# Design review: a helical minibinder for RecU

The site on RecU, a bacterial Holliday junction resolvase, poses a mixed chemical problem. Aromatic and aliphatic side chains lie among basic, acidic and polar ones, so a binder must cover nonpolar surface while accommodating the charges around it.

Target sequence: MKAVRQANRGRALEELIILANQQYRARGIAVIHKVPTAWLPIRDNTGRIVSAKVEEKAAVDFLGVYRGYPIAFDAKQCSGERIRWDRVEPHQALFLQEWEKSGGIGFIFVWFNFERFYVVPWQFWQERMQLWHKKEGPASITAIDMKPEWETKNSKEIALNYLETVDNLWPMDRRQKSDCI

Starting binder: SEREKLQAKLAELKRLIAADLVDDDDLKESAHAQKIEVTSFLDDPDASDKTLAKYSSILDDLFADLKEAAAANQ

In silico complex, binder last:
Amino acid sequence: MKAVRQANRGRALEELIILANQQYRARGIAVIHKVPTAWLPIRDNTGRIVSAKVEEKAAVDFLGVYRGYPIAFDAKQCSGERIRWDRVEPHQALFLQEWEKSGGIGFIFVWFNFERFYVVPWQFWQERMQLWHKKEGPASITAIDMKPEWETKNSKEIALNYLETVDNLWPMDRRQKSDCI
Amino acid sequence: SEREKLQAKLAELKRLIAADLVDDDDLKESAHAQKIEVTSFLDDPDASDKTLAKYSSILDDLFADLKEAAAANQ
Repeated sequence: MKAVRQANRGRALEELIILANQQYRARGIAVIHKVPTAWLPIRDNTGRIVSAKVEEKAAVDFLGVYRGYPIAFDAKQCSGERIRWDRVEPHQALFLQEWEKSGGIGFIFVWFNFERFYVVPWQFWQERMQLWHKKEGPASITAIDMKPEWETKNSKEIALNYLETVDNLWPMDRRQKSDCI
Repeated sequence: SEREKLQAKLAELKRLIAADLVDDDDLKESAHAQKIEVTSFLDDPDASDKTLAKYSSILDDLFADLKEAAAANQ
């Protein structure tokens, strides 16, 4: 019997991105990996494993390198028409802020209502979170308010060609690997 | 061929998605994700018959789940 089990609940987006990342690697385009969850076994008096707990939360779902740039992003699926800024936890927000300050590319990858995919730059997400915390903006963004240039579509050979969207959003520095002295 | 078989199943999956008869979000997510995955393999001229047959089997199981969920939603 093959049913979509509770263990697969909410993992379809992650699996699509993993497939895209495998396709990128097979074509020599990028190396981007899913950050694994570290688990710590809990043992009884005899040393037998009786449970497990999360040893360390990953700051983001995916890390890698594309055209010489460090890439970090988190993936969010939204079954409704809006996503709240607090879907990014404080430790994730701090990591992405530090990542960008170090010269990396950071974003939130959003799948709305099984239809549209968006690369939302971390700088934009962070600014909107800050406005919301100051009571100067809404707590969320709707699918209609997403910018067209953030949208990711399937391409011929890549299931979710989100790096094409990254190219469009970060064009000036993505190809420089060394100083052209 | 395995490719033609999977192409026909992808067309059926698209029709089932468009019919929108299922109210289970996890099952809908799976259906939309499989549409994307299968499309990418059919667009890959080097996809092996083993991979295509694997996805044909995955789609058969998904069709059973979608049709059961659609009937229950009545």

All structures here are modelled, and every verdict on binding is a prediction drawn from them, not a measurement. Each variant is compared with its parent, the best design up to that point.

## 1. E29W and D43W

Together, E29W and D43W leave computed binding about the same. Both lie on the binder's second helix, which faces the target. E29 rests against target A12, W111 and F114; tryptophan gives up A12 and adds Q77, C78 and S79. W43 meets target K156, as the aspartate does. Elsewhere, binder D25 loses target F114 and binder S40 loses its hydrogen bond to target Q23, so gains and losses may cancel. Neither substitution is kept.

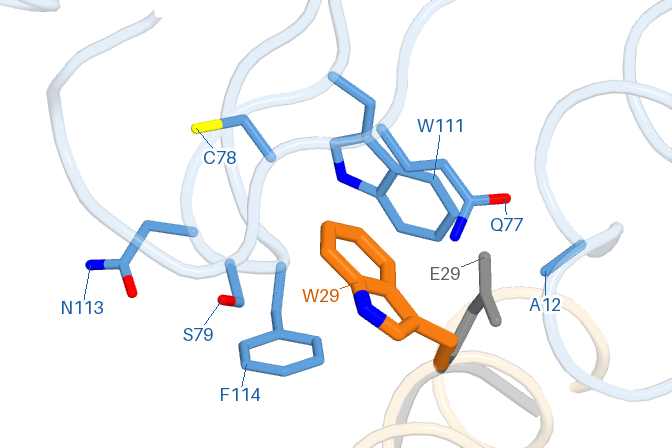
E29W near target Q77, W111 and F114, with the old side chain gray, the new one orange and target residues blue. Dashes in these pictures mark polar contacts in a single prediction; only those that persist from model to model count as bonds in the text.

## 2. S30D

S30D is predicted to boost binding. The serine, on helix 2, has no steady partner, whereas aspartate grazes target R5 and A12. Binder D61 also picks up target M1, while binder E29 loses target A12. Attraction to the arginine may help, though such light contact is a thin explanation. This variant becomes the parent.

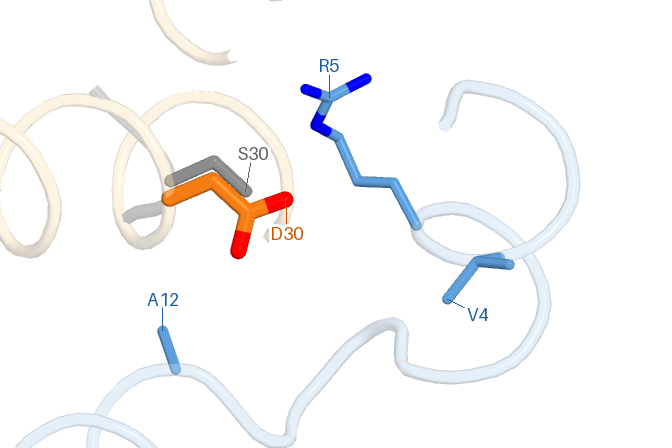
S30D beside target V4, R5 and A12.

## 3. H32Y and D44L

With H32Y and D44L, the modelled interaction gets weaker. In the parent, H32 lies against target W111 and F114, and loop residue D44 forms a salt bridge with target R27, though close to the target's acidic E157. The variant cannot be placed reliably. Tyrosine may crowd the aromatic pair, and leucine cannot form the bridge, but the two effects are not separable. The parent stays.

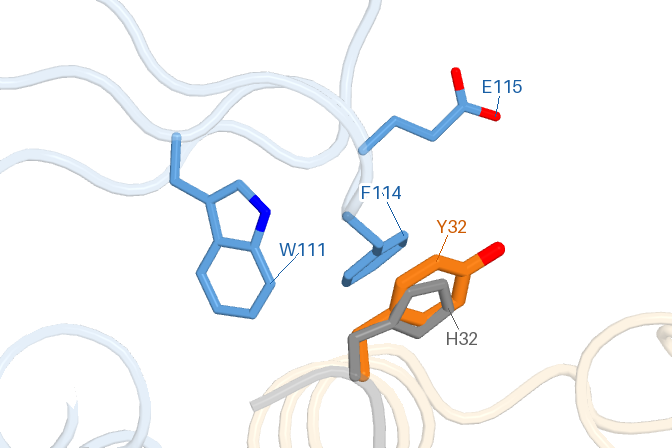
H32Y with target W111, F114 and E115.

## 4. I36A and D61E

The variant carrying I36A and D61E ranks far worse and is dropped. Binder I36, midway along helix 2, contacts target L16, F117 and A159, while D61 on helix 3 touches target M1. No dependable pose emerges. Alanine would plausibly leave the nonpolar patch underfilled, although the longer acid at 61 could share the blame.

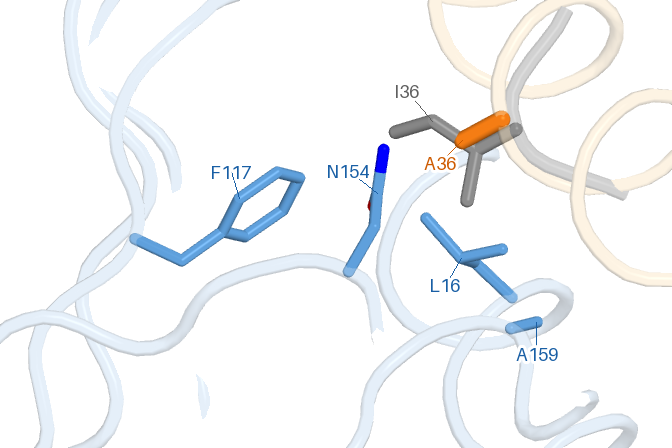
I36A, laid onto the parent's pose, among target L16, F117 and A159.

## 5. K28G

K28G sends computed binding sharply down. The parent's lysine leans on target F114, probably through its hydrocarbon stem. The variant's placement is uncertain, but glycine would remove that surface and could loosen the early turns of helix 2. The lysine is retained.

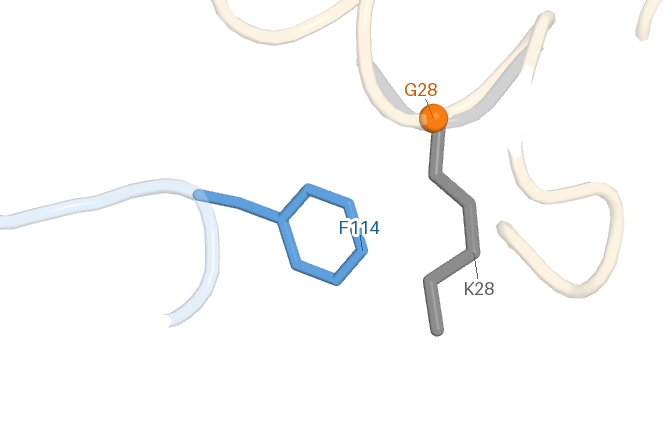
K28G beside target F114, overlaid on the parent's pose.

## 6. D26H and E68F

D26H with E68F is predicted to diminish binding greatly. Both of the parent's acids form salt bridges: D26 on helix 2 with target R9, and E68 on helix 3 with target K2. The variant yields no trustworthy complex. Loss of charge pairing is a likely cause, though neither position is tested alone. Both acids stay.

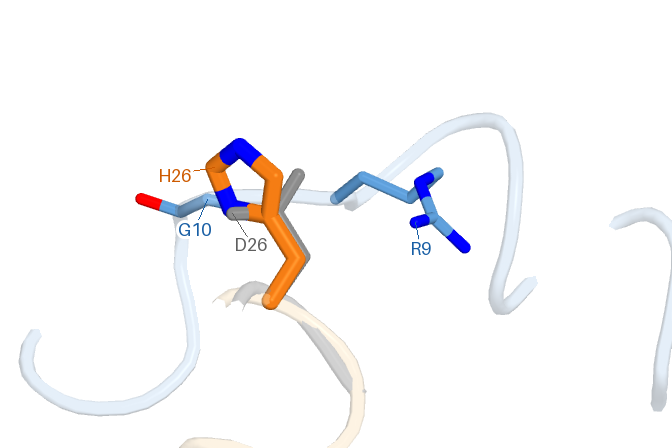
D26H near target R9 and G10, shown in the parent's pose.

## 7. A33G

After A33G, the modelled interaction is much weaker. The alanine only brushes target A12, L16 and W111, and the variant has no reliable pose. Those light contacts hardly explain so large a drop; glycine's flexibility may destabilize the middle of the binding helix. The parent is unchanged.

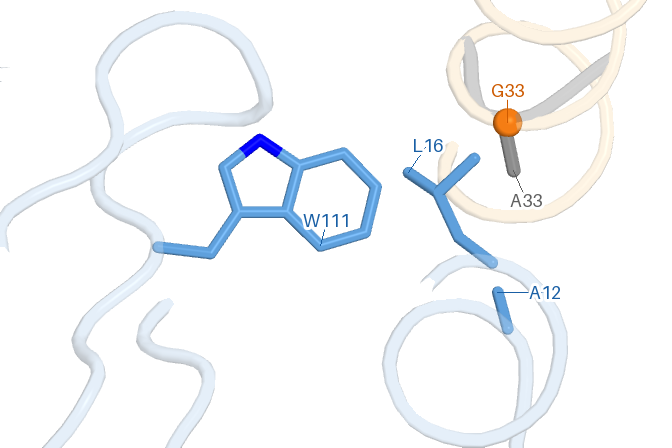
A33G superimposed on the parent's pose, with target A12, L16 and W111.

## 8. F41P

F41P ranks far worse than the parent. The phenylalanine covers target L19 from near the end of helix 2, and where proline would sit is unclear. Proline lacks the backbone NH needed for helical hydrogen bonding, so it may distort this end of the helix. It is not carried forward.

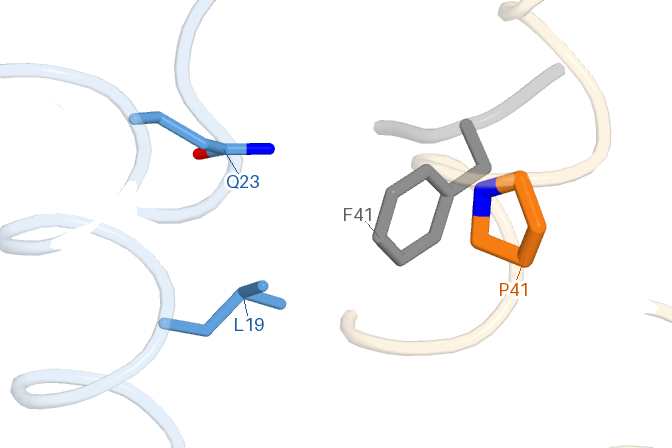
F41P next to target L19 and Q23.

## 9. D25E

Computed binding goes down steeply with D25E. The aspartate, at the start of helix 2, makes only glancing contact with target S79 and F114, and the variant cannot be positioned with confidence. Charge is conserved, so the contacts offer little explanation. The shorter acid may suit the first helical turn better, and it remains.

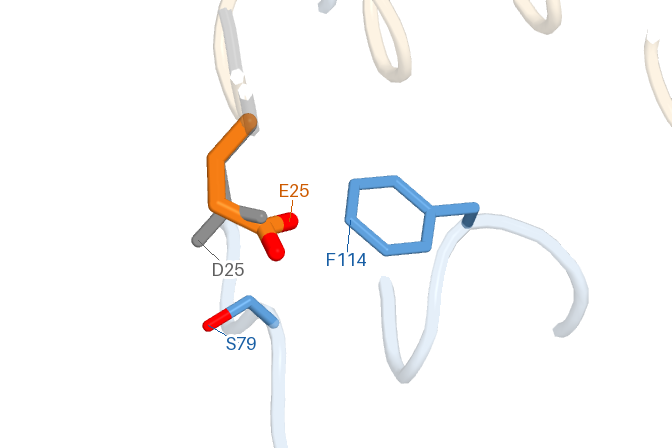
D25E placed on the parent's pose beside target S79 and F114.

## 10. E29F

E29F makes the modelled interaction much stronger. The glutamate hydrogen-bonds to target Q77 and lies against it, W111 and F114. Phenylalanine gives up the hydrogen bond, keeps those neighbours and adds target C78 and S79. Binder D25 settles against target S79, and binder A33 against target L16 and W111, although binder D44 loses its bridge to target R27.

A nonpolar ring probably suits this aromatic patch better than a partly buried charge. Tryptophan reaches the same residues in variant 1 without a gain, but its bulk, the accompanying D43W or the different parent could account for that. The E29F variant becomes the parent.

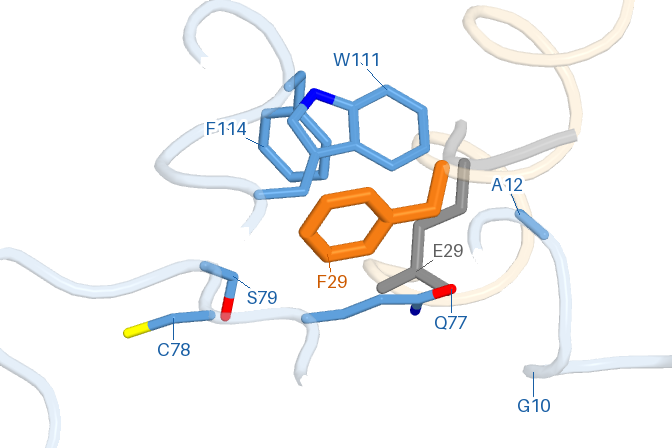
E29F among target Q77, C78, S79, W111 and F114.

## 11. F41I

F41I ranks level with the parent. Phenylalanine rests on target L19, whereas isoleucine just reaches it. The ring therefore seems dispensable, which supports a backbone explanation for the proline result. The parent keeps F41.

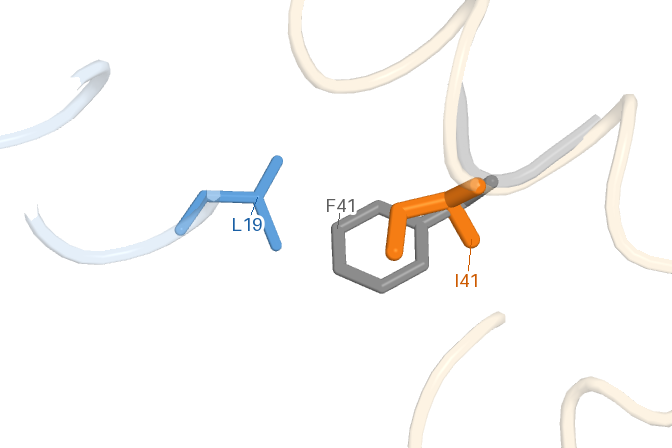
F41I alongside target L19.

## 12. A33L

A33L is predicted to diminish binding. Alanine fits against target A12, L16 and W111; leucine exchanges W111 for the acidic E15. Binder D24 and D26 also lose their contacts with target R9, including a salt bridge from D24. The larger side chain may be nudging the helix out of position, and alanine stays.

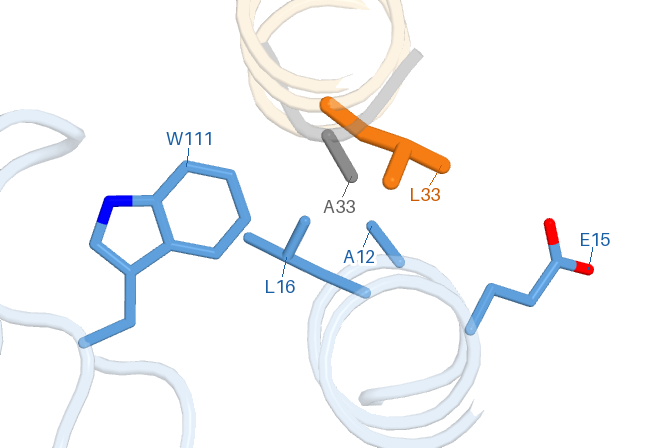
A33L with target A12, E15, L16 and W111.

## 13. D25P and H32I

Combining D25P and H32I drives computed binding far down. In the parent, D25 hydrogen-bonds to target S79 and touches F114, while binder H32 sits on target W111 and F114. No credible pose is available for the variant. Proline would forfeit the side-chain hydrogen bond, and isoleucine may fit the aromatic pair less well than a flat ring. Either could be responsible, and neither is kept.

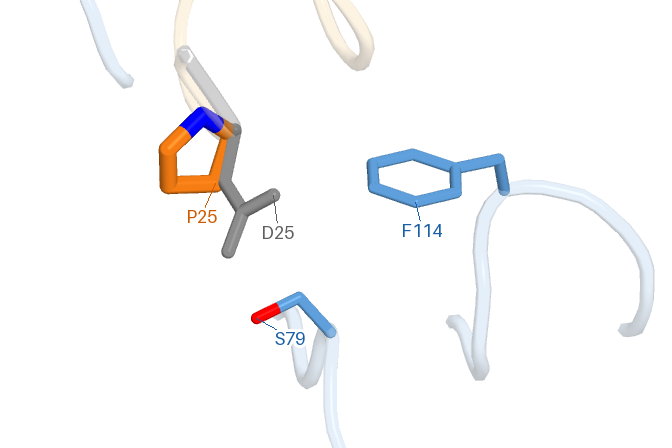
D25P near target S79 and F114, mapped onto the parent's pose.

## 14. F29V and E37D

F29V plus E37D ranks much worse, so the parent stands. Binder F29 spans target Q77, C78, S79, W111 and F114, and binder E37 lies over target L16 and L19, near the like charge of E15. The variant's geometry is unresolved. Valine is probably too short to replace the ring, and aspartate keeps the charge while offering the leucines less hydrocarbon; their shares in the loss are unknown.

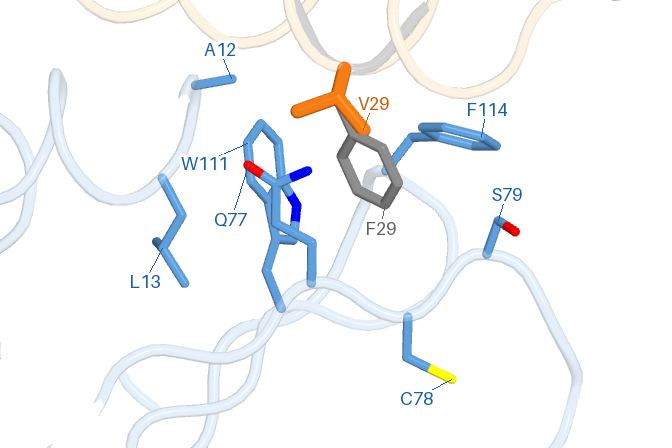
F29V in the parent's pose, surrounded by target Q77, C78, S79, W111 and F114.

## 15. D30S

The reversion D30S has little effect on computed binding. Aspartate forms a salt bridge with target R5 in this parent, while serine merely skims target A12. The advantage seen in variant 2 thus appears to depend on context, perhaps mattering less once binder F29 is present. D30 is retained.

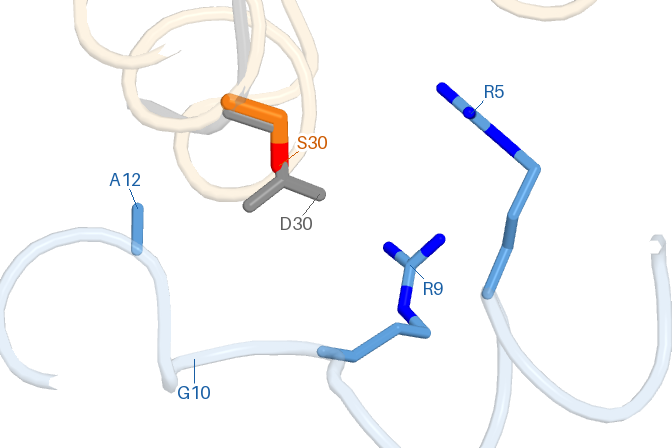
D30S near target R5, R9 and A12.

## 16. E37M and F41I

With E37M and F41I, computed binding goes up. Methionine keeps the glutamate's contacts with target L16 and L19 and lies against target E15 without a repelling charge. Binder I41 takes over the contact with target L19. Because F41I alone is neutral on the same parent, E37M is the likelier source of the gain, though the two may cooperate. Both are kept.

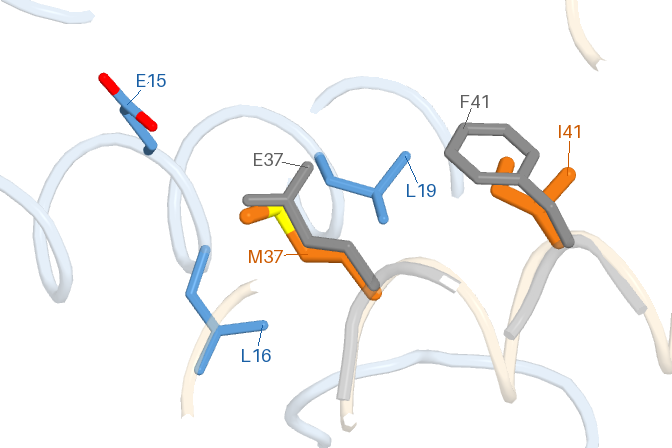
E37M and F41I facing target E15, L16 and L19.

## The final design

Variant 16 is the best overall. It carries E29F, S30D, E37M and F41I, has a confidently modelled interface, and ranks far better than the start.

Final sequence: SEREKLQAKLAELKRLIAADLVDDDDLKFDAHAQKIMVTSILDDPDASDKTLAKYSSILDDLFADLKEAAAANQ

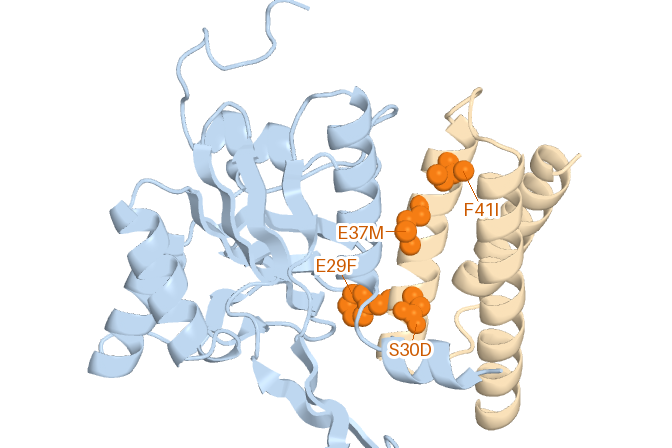
The final complex, with the target pale blue, the binder pale orange and side chains that differ from the start as orange spheres.

## What RecU wants from a binder

The predictions favor one helix with a largely nonpolar contact face. Phenylalanine at binder position 29 suits target W111 and F114, supported by binder K28 and H32. Position 33 prefers alanine to either glycine or leucine. Binder I36 covers target L16, F117 and A159, and an uncharged methionine at 37 appears to suit the leucines beside target E15. Position 41 accepts phenylalanine or isoleucine.

Polar contacts border this face. Binder D25 and S40 hydrogen-bond to target S79 and Q23, respectively, and binder acids D24, D65 and E68 pair with target R9, R5 and K2. Binder D26 also meets R9, while the acid at 30 seems optional once F29 is present.

The predictions disfavor glycine or proline within the binding helix, and even the modest lengthening of D25. On the less certain evidence of paired substitutions, they also argue against shrinking F29 or I36, replacing H32, or removing acids that face the target's basic residues.